Designing a Minibinder for RimP

How can a small helical protein grip a surface where oily and charged side chains lie side by side? It must cover the hydrocarbon while leaving the polar groups either water or a partner. That is the problem posed by this site on ribosome maturation factor RimP from a Rhodobiaceae bacterium. All structures and outcomes here are computational predictions, with no experimental measurements behind them.

Target sequence: MSESFNHLIAPDIANNTFTKLQGIFEDIQYDLVRIKIRGGKKKNIQILAEKQDFTMSIKDCEKLSKILKFYFDNNESEFENYALEISSPGIERPLTREQDFETWSENRISVHAASQNVLPVKFDAMLKGYSEKGVKIEVLNKDTKVFDTFYLKPNQIKEVKIRWINKEIPTVRRIQS

Starting binder: DEEELYEKMLEFMKKVEKILKEAGNPKLLRKFRRLWSKFKSFFKSHGDDKSIAIRITMRLLKDILRKVKQ

Folding the sequences together gives this model.
């Protein structure tokens, strides 16, 4: 069974709806980082998006909003009553896509794991990349005072975010053609 | 180039309308005609990249056509 990062991008969205939305983003120059849908009768749709150079201006947000409103207003049944919020990911950005774990490697992260095991449900780590073994992280072992290496499969992760610390600014490992 | 893309889109929309008329599904035909009207408005108002208006509309049209074949 293939390992999927879809639940990190769209934690509260049915698979069919998510697939259609990914198709829209393939046709435009904005990348979907995360979408959350909340609310009851009136849905609040929150979208984190960016351009391939990791920028997202106010004008970009307005342009993407027009595109998505056109789509949602003409998508028959799922989005009749909604509010749409679009923004950039921010400094403590969520890591949600396979390439994010290489792009943002060598940064401190906060991890919300799916279940408690050897590691607690919530902890800090150093991101070291991604491989077939999963997301590679290093965590300080307080007993031995050395860093232990762990690999997390996508299904073991509920959320990963860059963790900003005053003395260091997160860096990007650019992967661009 | 934009005018060529627009004309090709209108040709395709005419073909879709014919399919929907022959399918005898008035709900889908009505939905299609609303989309056609909104596409024209969206295309005229979208200043930076009119090809995006076409691409998004094509996806919506394909969804409508998929429902005809169900």
């Amino acid at each position: 069974m293939s390992e999927s990062f879809n639940h990190l991008i769209a934690p509260d969205i049915a698979n069919n709806t998510f697939t259609k939305l990914q198709g829209i983003f393939e046709d435009i120059q904005y990348d979907l980082v995360r979408i959350k849908i909340r609310g009851g009768k009136k849905k609040n749709i929150q979208i984190l998006a960016e351009k391939q150079d990791f920028t997202m201006s106010i004008k970009d947000c307005e342009k993407l909003s027009k595109i998505l409103k056109f789509y949602f207003d003409n998508n028959e049944s799922e989005f009749e009553n909604y509010a749409l919020e679009i923004s950039s990911p921010g400094i403590e950005r969520p890591l949600t896509r396979e390439q994010d774990f290489e792009t943002w490697s060598e940064n401190r992260i906060s991890v919300h794991a799916a279940s408690q095991n050897v590691l607690p449900v919530k902890f800090d780590a150093m991101l070291k990349g991604y491989s077939e073994k999963g997301v590679k992280i290093e965590v300080l072992n307080k007993d031995t005072k050395v860093f232990d290496t762990f690999y997390l499969k996508p299904n073991q992760i509920k959320e990963v975010k860059i963790r900003w610390i005053n003395k260091e600014i997160p860096t990007v490992r650019r992967i661009q053609s | 180039d934009e005018e060529e893309l627009y004309e090709k889109m209108l040709e395709f929309m005419k073909k879709v309308e014919k399919i929907l008329k022959e399918a005898g599904n008035p709900k889908l035909l009505r939905k299609f005609r609303r989309l056609w009207s909104k596409f024209k408005s969206f295309f005229k108002s979208h200043g930076d990249d009119k090809s995006i208006a076409i691409r998004i509309t094509m996806r919506l049209l394909k969804d409508i056509l998929r429902k005809v074949k169900q």

Each design is compared with the parent sequence, the best found so far. Replaced residues always belong to the binder, and the partners named for them belong to RimP.

What happens with L35F and F39M, given that Leu35 rests against RimP's Asn74 and Phe39 grazes its Phe70? The design ranks lower. Both new side chains keep the same partners, so the contacts do not explain the loss.

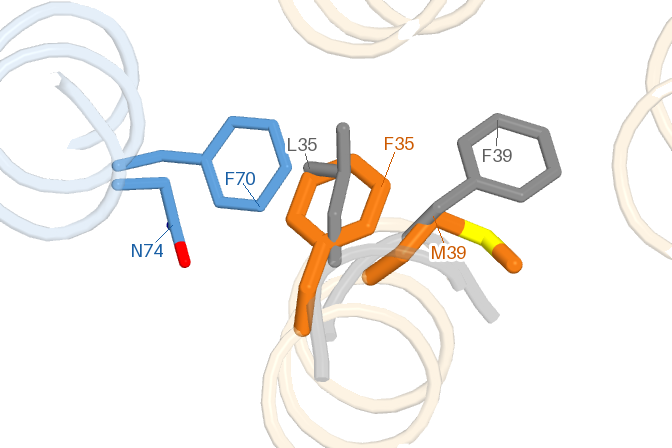
L35F and F39M near RimP's Phe70 and Asn74, with old side chains gray, new ones orange and target residues blue. The close-ups each come from a single predicted structure, whose polar contacts are dashed; the description keeps to bonds found in a majority of the models.

How do D48N and L60N fare, when Asp48 forms a salt bridge with RimP's Lys63 and Leu60 lies against Tyr71 and Asn74? Predicted binding is far weaker, and no reliable arrangement of the complex emerges. Removing a charge and putting an amide beside an aromatic ring could each contribute.

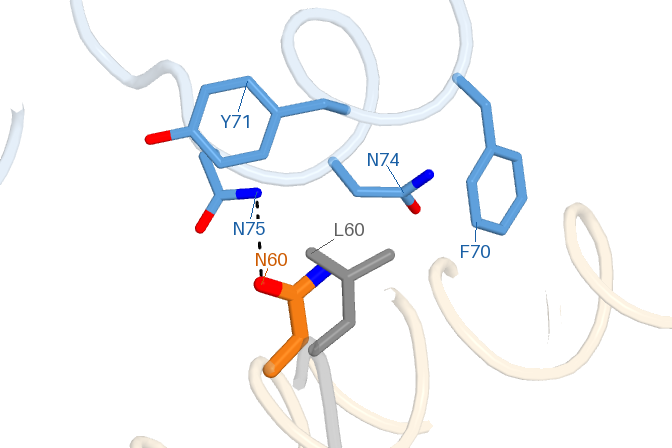
L60N with RimP's Phe70, Tyr71, Asn74 and Asn75.

What about L35N, at the leucine touching RimP's Asn74, together with D49H, at a loop residue lacking a steady partner? This design is far inferior by the score, and its placement is uncertain. Asparagine may be too polar to substitute for leucine, though the histidine could also matter.

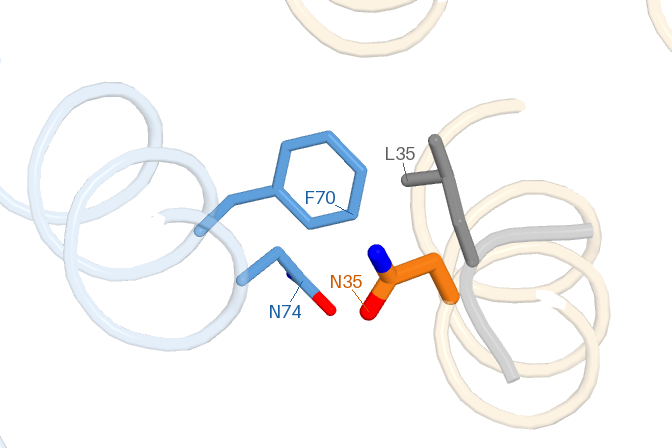
L35N beside RimP's Phe70 and Asn74.

Lys31 forms a salt bridge with RimP's Glu76, while Lys38 only brushes Phe70, Asp73 and Asn74. What follows from K31R and K38S? The design ranks higher and becomes the parent sequence. Arg31 makes only glancing contacts, but Ser38 sits against Phe70 and hydrogen-bonds to Asn74. A short hydroxyl side chain plausibly fits here better than a long, flexible lysine, although neither replacement is tested alone.

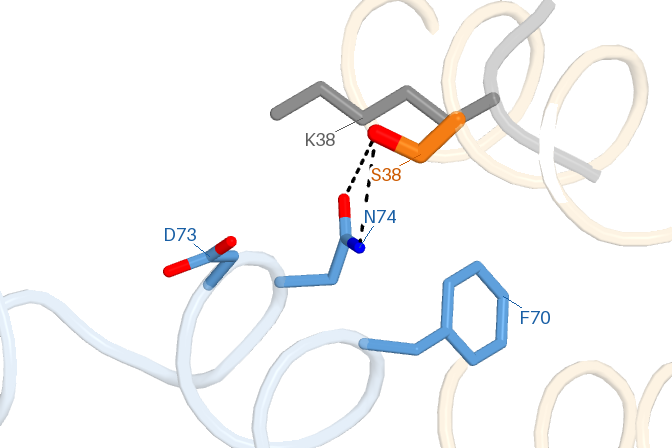
K38S with RimP's Phe70, Asp73 and Asn74.

What do L35F, R55K and R59H do? Leu35 now touches RimP's Phe70 and Asn74. Arg55 hydrogen-bonds to the backbone of Asp27, and Arg59 bonds to the Gly23 backbone and pairs with Asp27's charge. The replacements are predicted to destabilize the complex greatly. Phe35 keeps its partners, but Lys55 merely touches Asp27, His59 lies against Ile24, and Ser38 loses its hydrogen bond. Dismantling this polar network probably costs affinity.

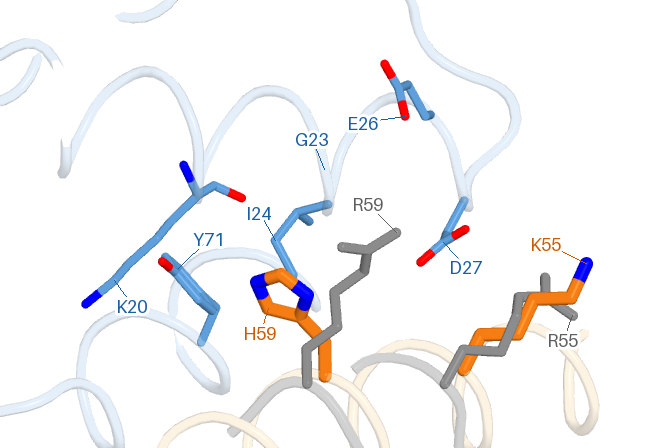
R59H and R55K near RimP's Gly23, Ile24 and Asp27.

Asp49 skims RimP's Lys63, Leu60 covers Tyr71 and Asn74, and binder Lys67 pairs with Glu76. Where do D49E, L60E and K67Y lead? Predicted binding is much weaker. Glu49 reaches the target's Lys63 and Ile67, and Glu60 pairs with Lys20, but Tyr67 has no steady partner. The new salt bridge apparently cannot repay the lost nonpolar contact and ion pairing.

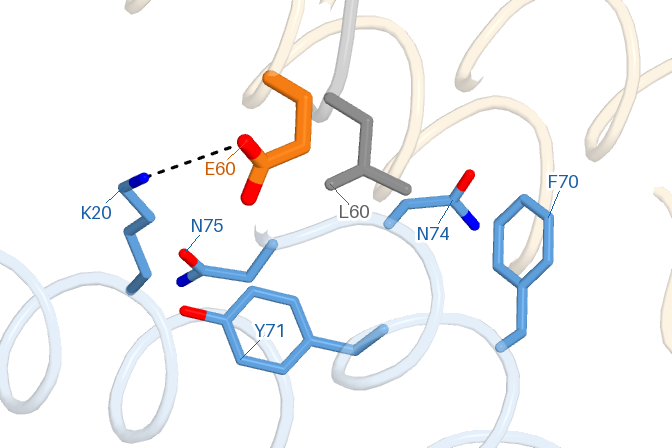
L60E with RimP's Lys20, Tyr71 and Asn74.

How does the interface respond to S38T, F42M and T57D? Ser38 bonds to RimP's Asn74, Phe42 lies across Lys66, Ile67 and Phe70, and Thr57 just reaches Phe70. The design ranks far lower, without a trustworthy bound structure. Losing a broad ring and bringing a charge near Phe70 are both plausible causes.

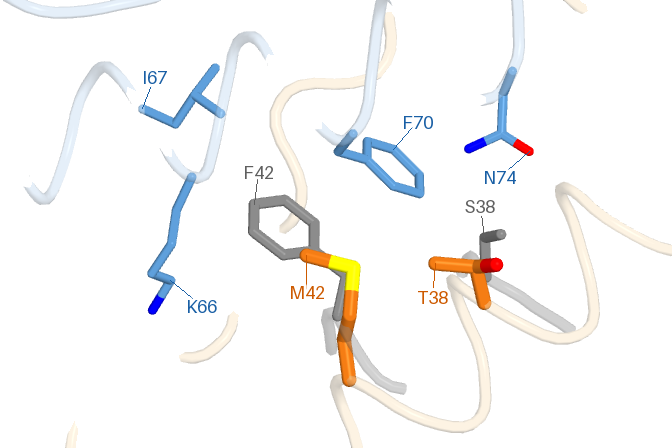
F42M and S38T, laid onto the parent's pose, with RimP's Lys66, Ile67, Phe70 and Asn74.

What of I52L and R66K, where Ile52 nestles against RimP's Ile28 and Ile67, and binder Arg66 sits near the likewise positive Lys20? The pair is expected to reduce affinity sharply. Leu52 keeps both partners, binder Lys66 has no steady contact, and Asp48 loses its salt bridge. These modest shifts leave so large a loss unexplained.

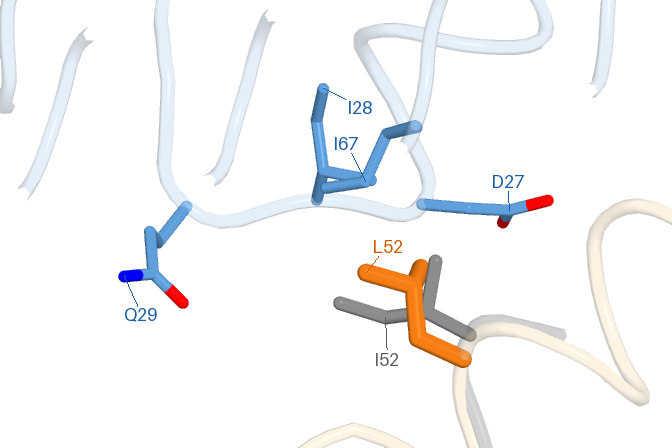
I52L with RimP's Asp27, Ile28 and Ile67.

Suppose L35F and R59H return while Arg55 stays, replacing only the leucine by RimP's Phe70 and Asn74 and the arginine holding Gly23 and Asp27. What then? The result is far inferior by the score, so a large loss does not require R55K. His59 hydrogen-bonds to Asp27, but the salt bridge and the bond to Gly23 vanish, as do hydrogen bonds from Ser38 and Arg55. Histidine, shorter and mostly neutral, seems a poor substitute, though Phe35 may share responsibility.

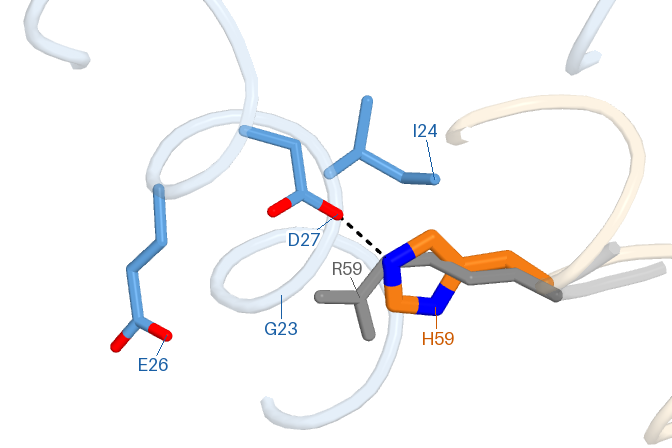
R59H with RimP's Gly23, Ile24 and Asp27.

What is the effect of L35H, R55M and R59D, which replace that same leucine and both arginines at RimP's Asp27? Predicted binding is far weaker, and the binder cannot be placed reliably. Two positive charges disappear and a negative one arrives, so repulsion from Asp27 is a reasonable suspicion.

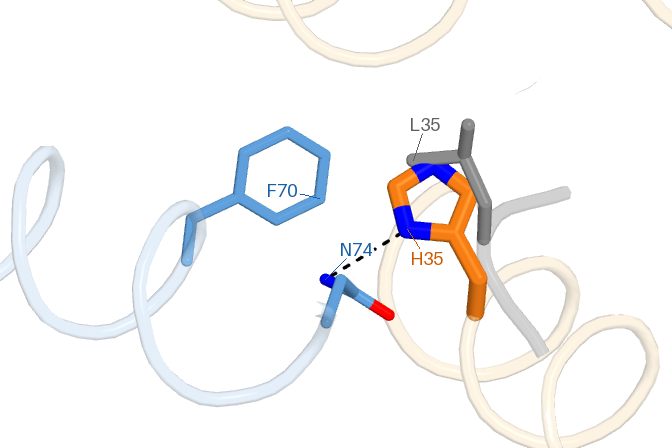
L35H beside RimP's Phe70 and Asn74.

Ser38 bonds to RimP's Asn74, Arg59 to Gly23 and Asp27, and binder Asp63 pairs with Lys20 while lying near Glu76. How do S38Y, R59Y and D63T compare? They rank much lower and yield no dependable model of the complex. Two salt-bridging charges are removed, and tyrosine may crowd position 38.

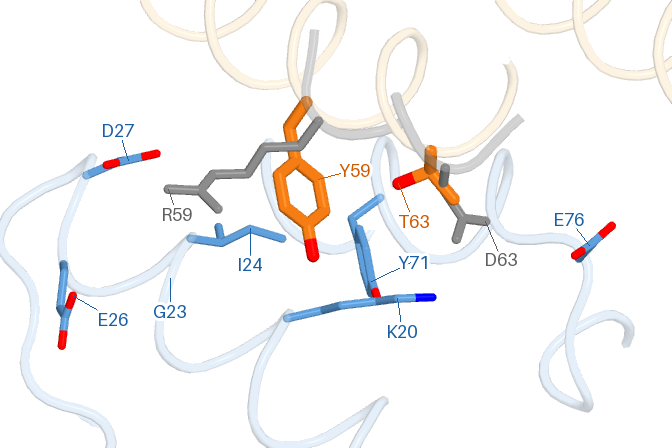
R59Y and D63T near RimP's Lys20, Gly23, Asp27 and Glu76.

What comes of R31P, I56V and R59M? Arg31 brushes RimP's Asn74 through Glu76, Ile56 sits among Ile24, Ile67, Phe70 and Tyr71, and Arg59 holds Gly23 and Asp27. A large destabilization is predicted. Pro31 has no steady contact, Val56 loses Ile67, and Met59 lies against Lys20, Ile24 and Tyr71. Although Arg55 gains a salt bridge to Asp27, proline may strain the helix, and methionine cannot supply arginine's polar bonds.

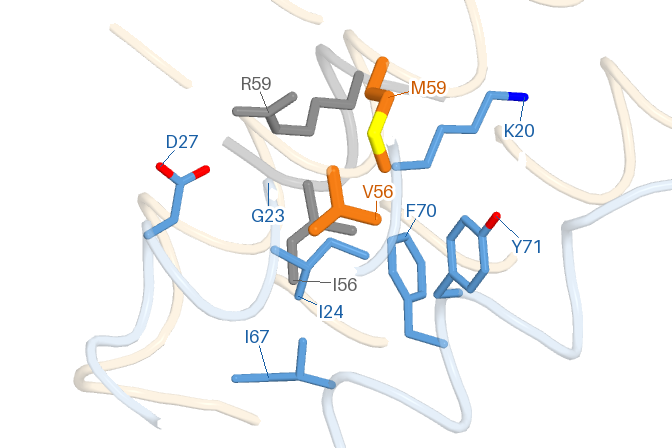
I56V and R59M with RimP's Ile24, Asp27, Ile67, Phe70 and Tyr71.

Arg34 makes only light contact with RimP's Asp73 through Asn75, as Asp49 does with Lys63. What do R34A and D49P bring? Affinity is expected to fall steeply. Ala34 still grazes Asn74, Pro49 has no steady partner, and Arg55 loses its backbone hydrogen bond. The contacts explain little, though proline might distort the loop.

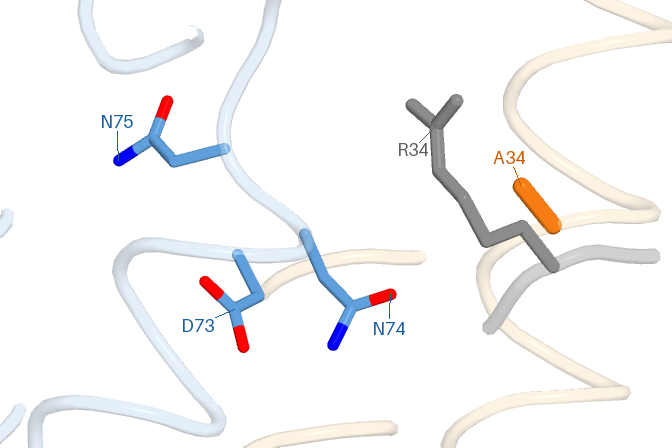
R34A with RimP's Asp73, Asn74 and Asn75.

What happens with D49L, I52M and I56V? Asp49 skims RimP's Lys63, Ile52 meets Ile28 and Ile67, and Ile56 contacts Ile24, Ile67, Phe70 and Tyr71. Predicted binding is far stronger, and this design becomes the parent sequence. Leu49 lies against the target's Lys63 and Lys66, while Met52 and Val56 keep all their predecessors' partners. Leucine may exploit the lysines' hydrocarbon stems, and flexible methionine may settle well beside the smaller valine, but no single replacement can be credited. Asp48's salt bridge, Arg55's hydrogen bond and Ser38's contact with Phe70 all disappear, so losing these probably does not by itself explain the earlier declines.

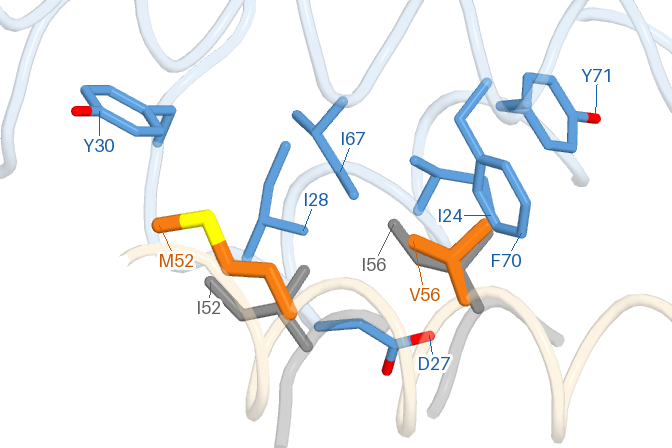
I56V and I52M with RimP's Ile24, Ile28, Ile67, Phe70 and Tyr71.

Arg31 and Arg34 lightly touch the region around RimP's Asn74, and Arg59 still bonds to Gly23 and Asp27. How do R31I, R34K and R59Y fare? The design ranks lower. Ile31 meets Glu76, Lys34 hydrogen-bonds to the Asp73 backbone, and Tyr59 lies against Lys20, Gly23 and Ile24. These new contacts apparently fail to offset the loss of Arg59's polar bonds.

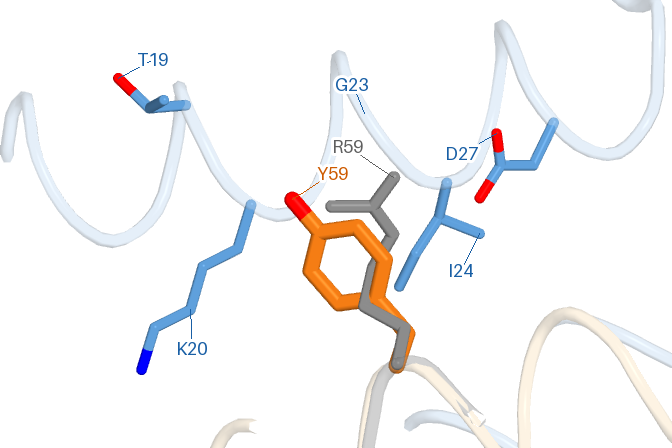
R59Y with RimP's Lys20, Gly23, Ile24 and Asp27.

The best design overall carries K31R, K38S, D49L, I52M and I56V. It ranks far higher than the start and has a confidently predicted interface.

Final binder: DEEELYEKMLEFMKKVEKILKEAGNPKLLRRFRRLWSSFKSFFKSHGDLKSMAIRVTMRLLKDILRKVKQ

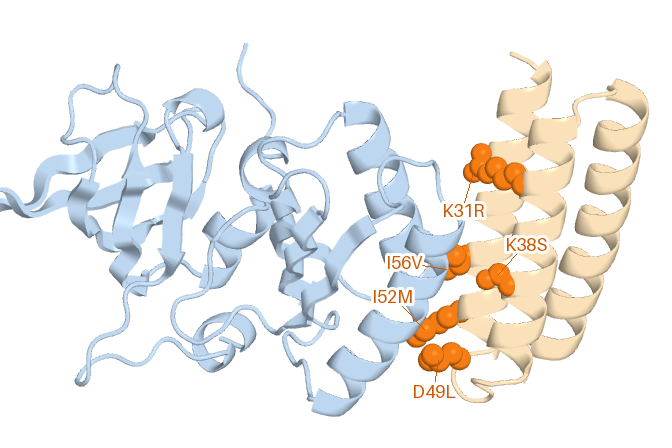
The final complex, with RimP pale blue, the binder pale orange and side chains that differ from the start as orange spheres.

What, then, does this target want? The predictions favor a nonpolar center, with binder Phe39, Phe42, Met52, Val56 and Leu60 covering RimP's Ile24, Ile28, Ile67, Phe70 and Tyr71. Beside it, they favor leucine at 49 against the target's lysines, and leucine at 35 and a small hydrogen-bonding serine at 38 against Asn74. At the rim, binder Arg59 holds Gly23 and Asp27 with Arg55 alongside, while binder Asp63 and Lys67 pair with RimP's Lys20 and Glu76.

The predictions disfavor polar residues at 60 and proline at 31 or 49, and every design replacing Leu35 or Arg59 ranks lower. Because replacements always come in groups, these preferences remain inferences about the individual positions.